# Editing a nanobody against enterobactin synthase component D

The surface covered by this nanobody, on enterobactin synthase component D from Hyphomicrobiales, is largely helical. An aspartate-rich stretch lies beside aliphatic and aromatic side chains, with a loop and further charged residues nearby.

Target sequence: MSLLATLFEPGVGVATADPSRPAASLYPAEEAFVSHAVEQRRREFAIGRDCARMAMRTLGIPAQAVPAGGDRAPIWPDGIVGSISHCDGLCGAVVARRAHGFRSLGLDIEPASPLDDDLMDAICTGQEIDWLEALPACQSGLMARAIFSAKETVYKTQYPLSGQLIDFHAVSIRLDMAAARFAATFHVNASPFRVDEQLQGRFAIDAGFIVTAMALKSVQAKTARQEFTTWA

Starting nanobody: EVQLVESGGGLVQPGGSLRLSCTTSTSDFSLYNMGWYRQAPGKQRELVASITTSGRTNYADSMKGRFTISRDNARNTVFLEMNNLTTEDTAVYYCNARRPVFGRGILEYWGQGTQVTVSS

Predicted structure:
């Protein structure tokens, strides 16, 4: 069972890969995005697309190109939503069928290491900094990295629906360490998302990585879950 | 994309002072955390001082009390005031800019460096 599989519900195709392994050749439509990239960026892109195709395979979706658009976002096959993420040592992809009630997926993979202190102001809200400062000093940097990862996941989840280039302070994250969940609260309108709207996600810190995850379901599925779910 | 241009280096006697400047090409200067690093021959590059977008500063221990980092967002410039210089401060000084960007991770840029030489 991959680390990613524990963070997503059934019906989400998941795959991970070791970035040190050889990547398959890119499709012509994918090649255009990296035609002038340095070798490391080409390899990262190729491994990410291998992961995407492996995840698609778990759902019976035939291998095909997943190009990058002008906005750098993956262009998924019709009816498919997904997310790709990598860091040194781990690449991952998740996909789902829109017909199965999935509106968007977000995934982020980070090293399980402290966020550099000089980045706190740029990434964290005042409320998040207050929370971090109340933690034991040995934990605060790692938890700041988790907040960063959760914000990356929220961004990847909201962007396909809103088209908005929100900044890091446009959302705030509250981590629930015991439940391995997080809540994200919007502080700006990014239609269809509104000020004070909350999205729920999951995370794990394991094997030297932080992984944050979010699956946004259709209004019908979301409404039923909201009525019986307390904030964790 | 982002170009960082250092200036203000040169030759100075021990006990002297220099002011380094770093000007950026980006209109988004206020969004970047800025820093000064240095590298002496045969040594690793080391942090000298940094300043966040909110103005919070950090100094390497050996520079405390002697060096001051500041920024002028209106002029897209970061400064390093260096006082009471010694021969051990001889190095190439590099400007650094860092910014988190969704989907891109942490962007980081370096200047070409400016030489500071402290000798009698």

All structures were computed, and each outcome reflects a model's assessment of the interface rather than a measurement. Numbering is sequential along each chain, not an antibody scheme. A script chose the edits, applying them to the best design so far, called the parent. They fell in the nanobody's binding loops, CDR1 to CDR3.

## Trial 1: Ser54 to His, Arg56 to Tyr, Pro100 to Val, Phe102 to Tyr

In CDR2, Ser54 grazed target Asp121, while Arg56 formed salt bridges with target Asp117 and Asp121. In CDR3, Pro100 rested against target Ala122, Ile123 and Phe168, and Phe102 lay among target Lys151, Glu152, Tyr155 and Ile166 to Phe168.

The variant was a far poorer predicted binder. It could not be placed reliably, so lost charge pairing and disturbed packing are only possible causes.

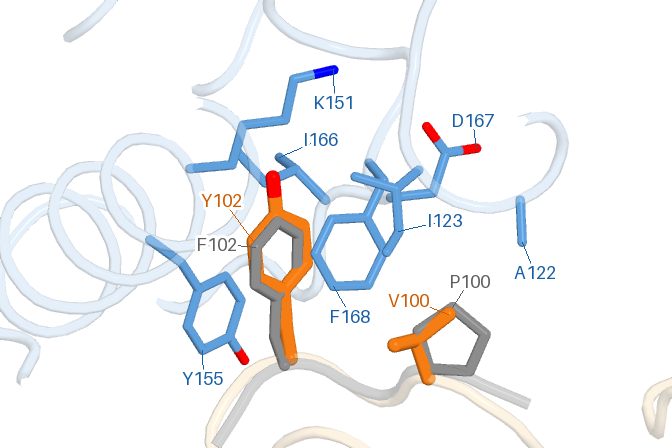
Phe102 to Tyr and Pro100 to Val near target Tyr155 and Phe168, with old side chains gray, new ones orange and target residues blue. These views use one predicted model apiece and draw its polar contacts as dashes; the discussion ignores those that don't recur across predictions.

## Trial 2: Ser54 to Gly, Arg56 to Lys, Pro100 to Thr, Arg104 to Ile

Ser54 and Arg56 faced the target's aspartates, Pro100 its hydrophobic patch, and Arg104 its like-charged Arg72.

The calculation strongly disfavored these edits, and no dependable pose emerged. Any relief of repulsion was apparently outweighed, although lysine kept position 56 positive.

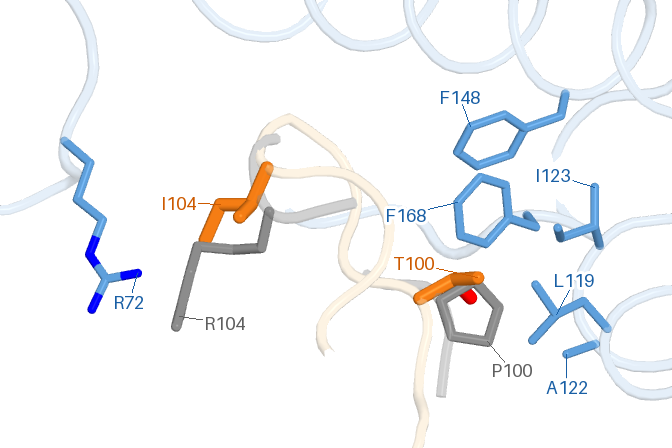
Pro100 to Thr and Arg104 to Ile, with target Arg72, Ile123 and Phe168.

## Trial 3: Asn33 to Arg, Thr52 to Tyr, Arg98 to Lys, Gly103 to Arg

Target Asp118 made a backbone hydrogen bond with CDR1's Asn33, touched binder Thr52 and paired with binder Arg98. The backbone of Gly103 bonded to target Glu152.

Predicted binding was essentially unchanged, and the parent stayed. Arg33 gained a salt bridge to target Asp118, Lys98 kept one, and Tyr52 and Arg103 added packing. Binder Arg56 lost its bridge to target Asp117, however, so gains and losses may have cancelled.

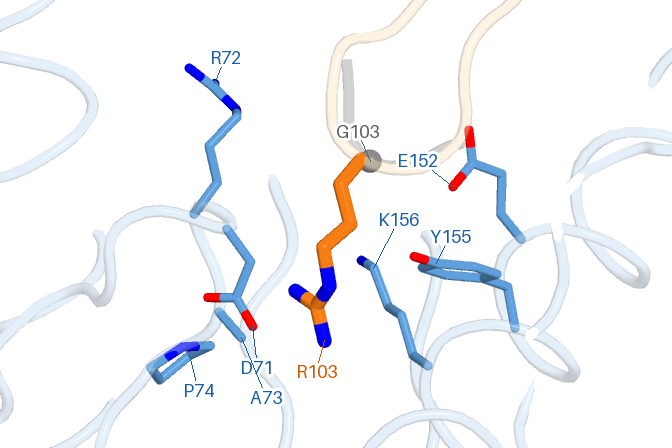
Gly103 to Arg beside target Ala73, Glu152 and Tyr155.

## Trial 4: Asn33 to Met, Ser54 to Arg

Asn33 held the backbone of target Asp118, whereas Ser54 scarcely reached target Asp121.

This pair gave a better predicted binder, which became the parent. Met33 leaned on target Leu119, and Arg54 lay along target Asp121 and hydrogen-bonded to the backbone of target Cys124. A long, positive side chain plausibly suits this acidic area, though neither edit was tested alone.

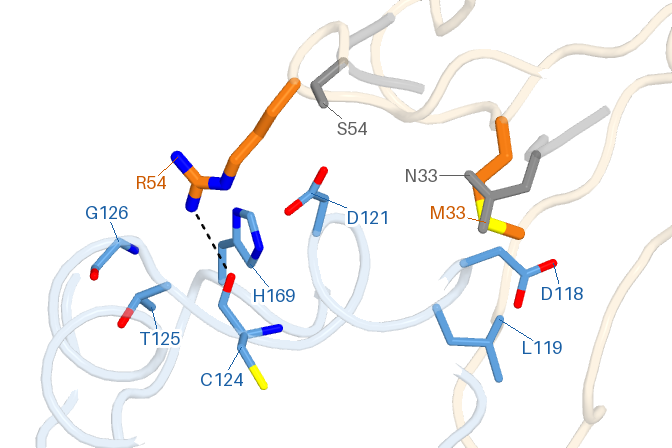
Ser54 to Arg and Asn33 to Met, with target Leu119, Asp121 and Cys124.

## Trial 5: Arg56 to Ile, Arg98 to Tyr, Gly103 to Lys, Ile106 to Val

The two arginines paired with target Asp117, Asp118 and Asp121. Gly103 bonded to target Glu152, and Ile106 touched target Leu119.

The combination was heavily disfavored by the calculation and yielded no trustworthy pose. Removing both partners of the aspartates is a reasonable, unproven explanation.

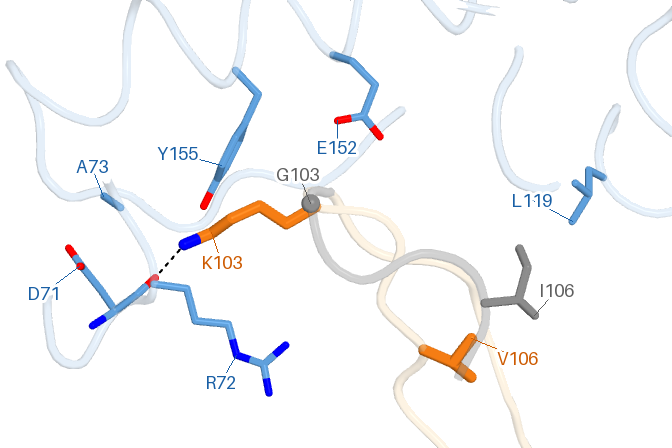
Gly103 to Lys and Ile106 to Val near target Leu119 and Glu152.

## Trial 6: Arg98 to Gln, Arg104 to Ala

Arg98 formed a salt bridge with target Asp118, while Arg104 sat close to target Arg72.

The result was a poorer predicted binder. Neither new residue kept a steady contact, and binder Met33, Thr53 and Arg54 also lost interactions. Losing the bridge may have cost more than removing the repulsion saved.

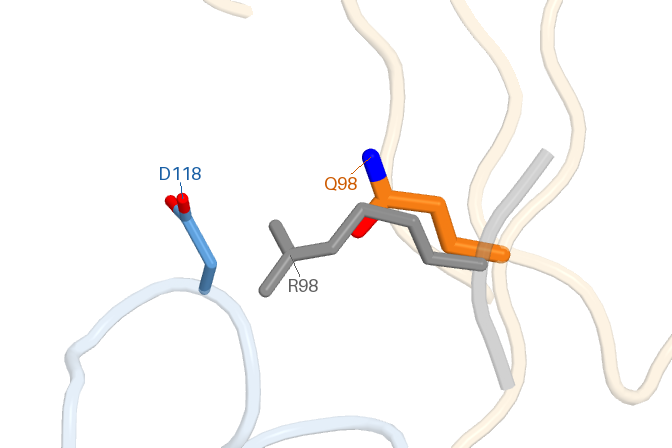
Arg98 to Gln beside target Asp118.

## Trial 7: Pro100 to Phe, Arg104 to Ile

Pro100 nestled against target Ala122, Ile123 and Phe168, and Arg104 still neighbored target Arg72.

The calculation strongly disfavored the pair and gave no reliable placement. Proline is compact and restrains the backbone, properties that phenylalanine perhaps could not replace, but Ile104 may share the blame.

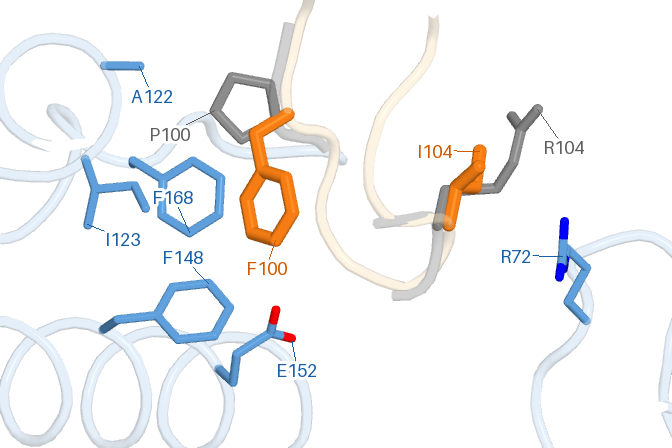
Pro100 to Phe and Arg104 to Ile, with target Arg72, Ala122 and Phe168.

## Trial 8: Met33 to Tyr, Arg54 to Lys, Pro100 to Met, Phe102 to Leu

Met33 touched target Leu119, Arg54 reached target Asp121 and Cys124, and both CDR3 residues met target Phe168.

A far poorer predicted binder resulted. With all three loops altered and no credible pose, the cause could not be located.

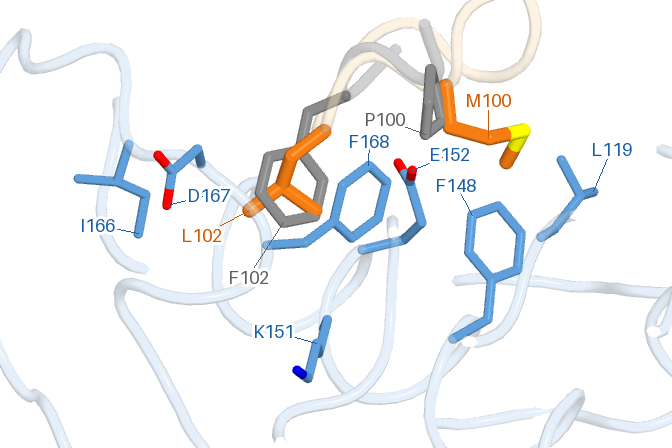
Phe102 to Leu and Pro100 to Met among target Leu119, Lys151 and Phe168.

## Trial 9: Arg54 to His, Val101 to Tyr, Phe102 to Tyr, Gly103 to Arg

Arg54 bonded to target Cys124, and Val101 brushed target Phe168. Phe102 and Gly103 both contacted target Glu152.

These edits were strongly disfavored by the calculation. His54 lacked the hydrogen bond, Tyr101 made only glancing contact, and Tyr102 lost target Ile166, although Arg103 added packing. The lost charge at 54 or an awkward hydroxyl at 102 could have contributed.

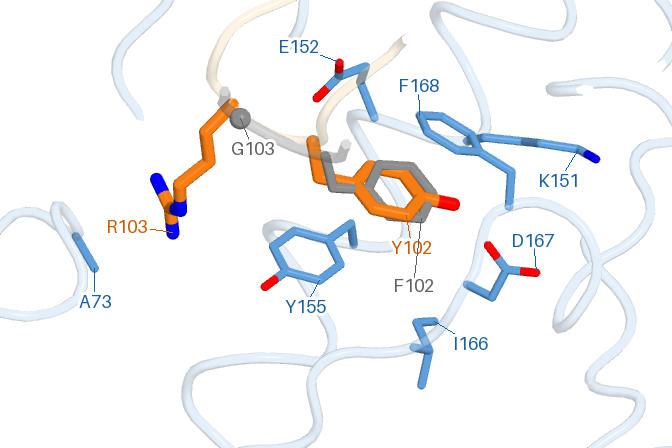
Phe102 to Tyr and Gly103 to Arg, with target Ala73, Tyr155 and Ile166.

## Trial 10: Leu31 to Phe, Gly103 to Asn, Arg104 to His

Leu31 skimmed target Asp167, Gly103 bonded to target Glu152, and Arg104 remained near target Arg72.

The calculation favored this design, making it the new parent. Phe31 pressed against target Asp167, and Asn103 preserved the backbone bond. His104 hydrogen-bonded to target Asp108, Glu110 and Glu152 and lay against target Phe148. Exchanging repulsion for this polar network probably helped, though the edit was not isolated.

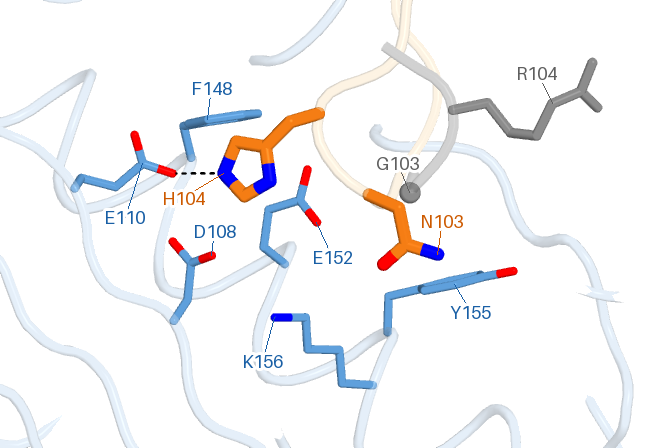
Arg104 to His and Gly103 to Asn near target Asp108, Glu110 and Glu152, with the old binder laid onto the new pose.

## Trial 11: Asn58 to Asp, Phe102 to Met, Ile106 to Thr

Asn58 had no lasting target contact, Phe102 occupied the site around target Tyr155 and Phe168, and Ile106 just reached target Leu119.

The variant was a much poorer predicted binder. Met102 kept its neighbors except target Glu152, while Asp58 and Thr106 held nothing steadily. Binder Thr53 and Pro100 lost packing against target Ala122 and Leu119, respectively. These modest changes do not readily explain so large a drop.

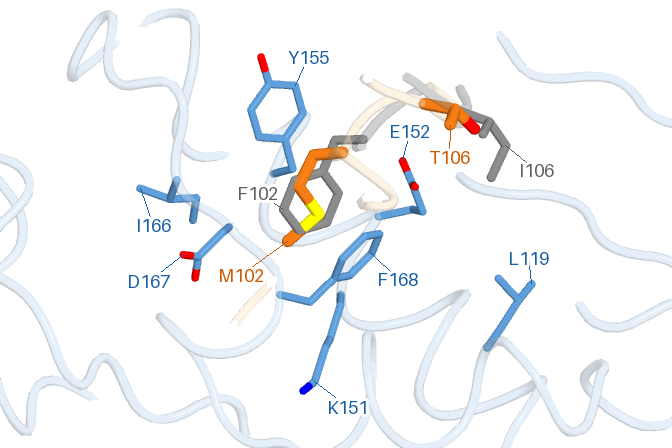
Phe102 to Met and Ile106 to Thr, with target Leu119, Glu152 and Tyr155.

## Trial 12: Thr53 to Ser, Arg56 to Gln, Arg99 to Tyr

Thr53 contacted target Asp121 and Ala122. Arg56 paired with target Asp117 and Asp121, and Arg99 with target Asp167.

The calculation disfavored this set by a wide margin. Ser53 still touched target Asp121, but those salt bridges vanished, as did the one from binder Arg98 to target Asp118. Weaker charge complementarity is the likely reason.

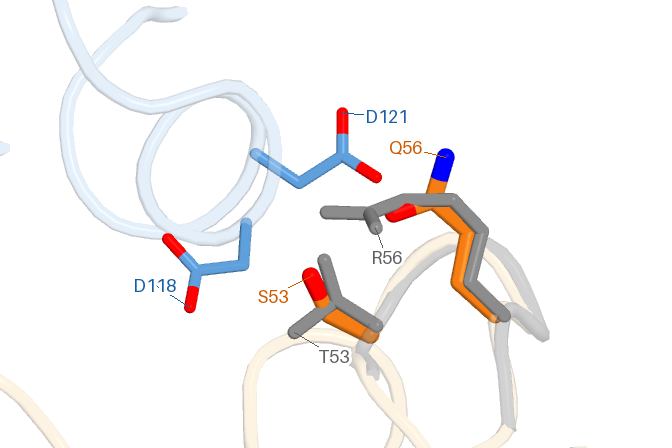
Thr53 to Ser and Arg56 to Gln near target Asp118 and Asp121, with the old binder superposed on the new pose.

## Trial 13: Thr53 to Ala, Pro100 to Lys, Phe102 to Tyr

Thr53 hydrogen-bonded to the backbone of target Asp121. Pro100 covered target Leu119, Ala122 and Phe168, sharing the last with binder Phe102.

This was a far poorer predicted binder. Tyr102 retained the old contacts, but Ala53 lost the hydrogen bond and Lys100 lay among hydrophobic target residues, where burying a charge would probably be costly.

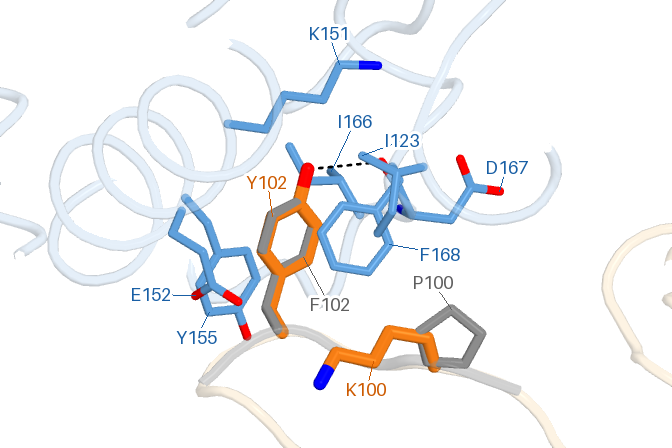
Phe102 to Tyr and Pro100 to Lys, with target Ile123, Tyr155 and Phe168.

## Trial 14: Met33 to Asn, Asn58 to Asp, Phe102 to Met, Ile106 to Thr

Met33 rested on target Leu119 and Ala122, and Phe102 sat by target Tyr155 and Phe168. Asn58 and Ile106 offered little or no contact.

The design was a better predicted binder and became the parent. Asn33 regained its bond to the backbone of target Asp118, and Phe31 moved onto target Asp121, Ala122 and His169. Only position 33 distinguished this variant from trial 11, so asparagine made the difference in this background, perhaps by anchoring CDR1. Methionine had been part of a favored pair in trial 4, a reminder that joint success does not vouch for each edit.

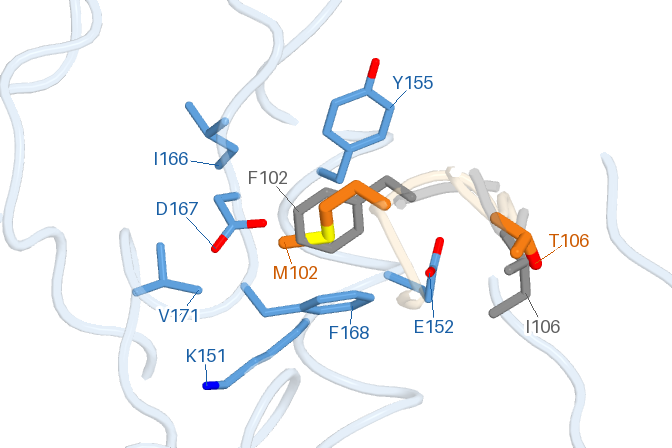
Phe102 to Met and Ile106 to Thr, with target Lys151, Tyr155 and Phe168.

## Trial 15: Phe31 to Met, Pro100 to Arg

Phe31 lay against target Asp121, Ala122 and His169, and Pro100 against target Leu119, Ala122, Ile123 and Phe168.

The pair was sharply disfavored by the calculation. The pose shifted, with Met31 meeting target Asp167 and Arg100 meeting target Phe148 and Phe168. A long, charged side chain likely fitted the nonpolar patch badly.

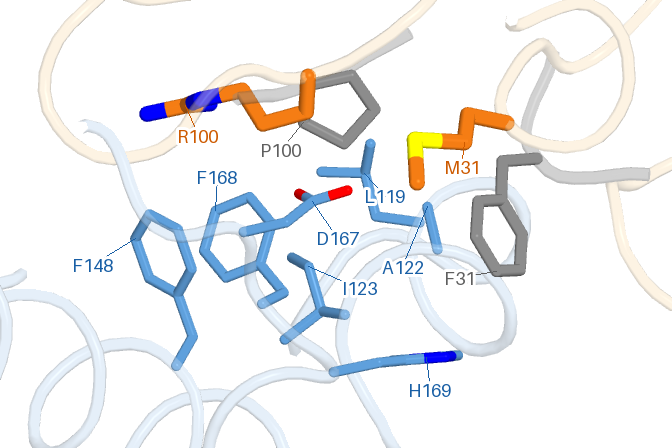
Pro100 to Arg and Phe31 to Met near target Phe148, Asp167 and Phe168.

## Trial 16: Ser30 to Asp, Phe31 to Met, Thr53 to Asn, Arg56 to Tyr

Target Asp121 was brushed by binder Ser30, covered by Phe31 and hydrogen-bonded by Thr53. Arg56 now only grazed target Asp118.

The edits produced a much poorer predicted binder. The new residues made faint contacts at most, and binder Arg54 lost its salt bridge to target Asp117. Looser packing and added negative charge near an acidic surface may both have mattered.

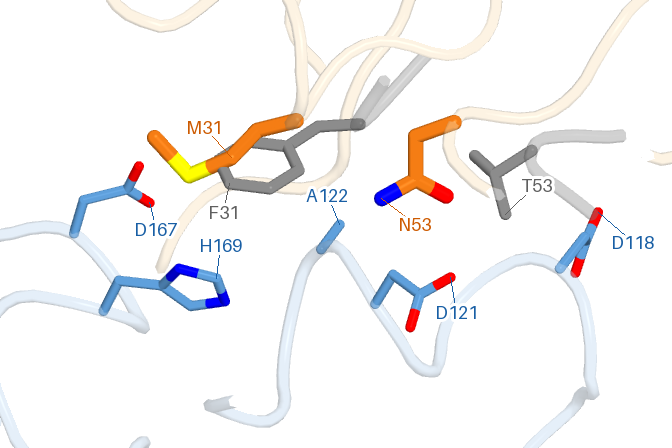
Phe31 to Met and Thr53 to Asn, with target Asp121, Ala122 and His169.

## What this target wants from a binder

The best design came from trial 14 and was a far better predicted binder than the start. It carried Leu31 to Phe, Ser54 to Arg, Asn58 to Asp, Phe102 to Met, Gly103 to Asn, Arg104 to His and Ile106 to Thr.

Final nanobody: EVQLVESGGGLVQPGGSLRLSCTTSTSDFSFYNMGWYRQAPGKQRELVASITTRGRTDYADSMKGRFTISRDNARNTVFLEMNNLTTEDTAVYYCNARRPVMNHGTLEYWGQGTQVTVSS

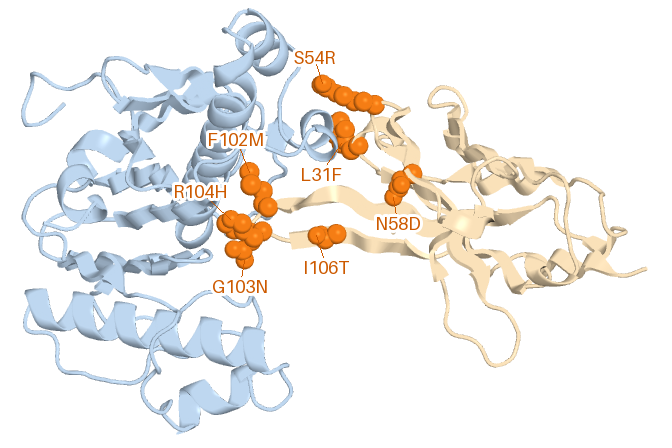
The final complex, with the target pale blue, the binder pale orange and side chains that differ from the start as orange spheres.

The predictions favored positive and hydrogen-bonding partners for the target's acidic residues: Arg54 for target Asp117 and Asp121, Thr53 for target Asp121, Asn33 for the backbone of target Asp118, and Arg99 for target Asp167. His104 served target Asp108 and Glu110, while the binder backbone at 103 and 104 held target Glu152. For packing, they favored aromatic Phe31, compact Pro100 and a nonpolar residue at 102, either phenylalanine or, alongside Asn33, methionine.

The calculation disfavored every variant that replaced binder Pro100, Thr53 or Arg56, removed the charge at 98, or put tyrosine at 102. Those edits always came with others, so they are patterns to avoid rather than individually established penalties.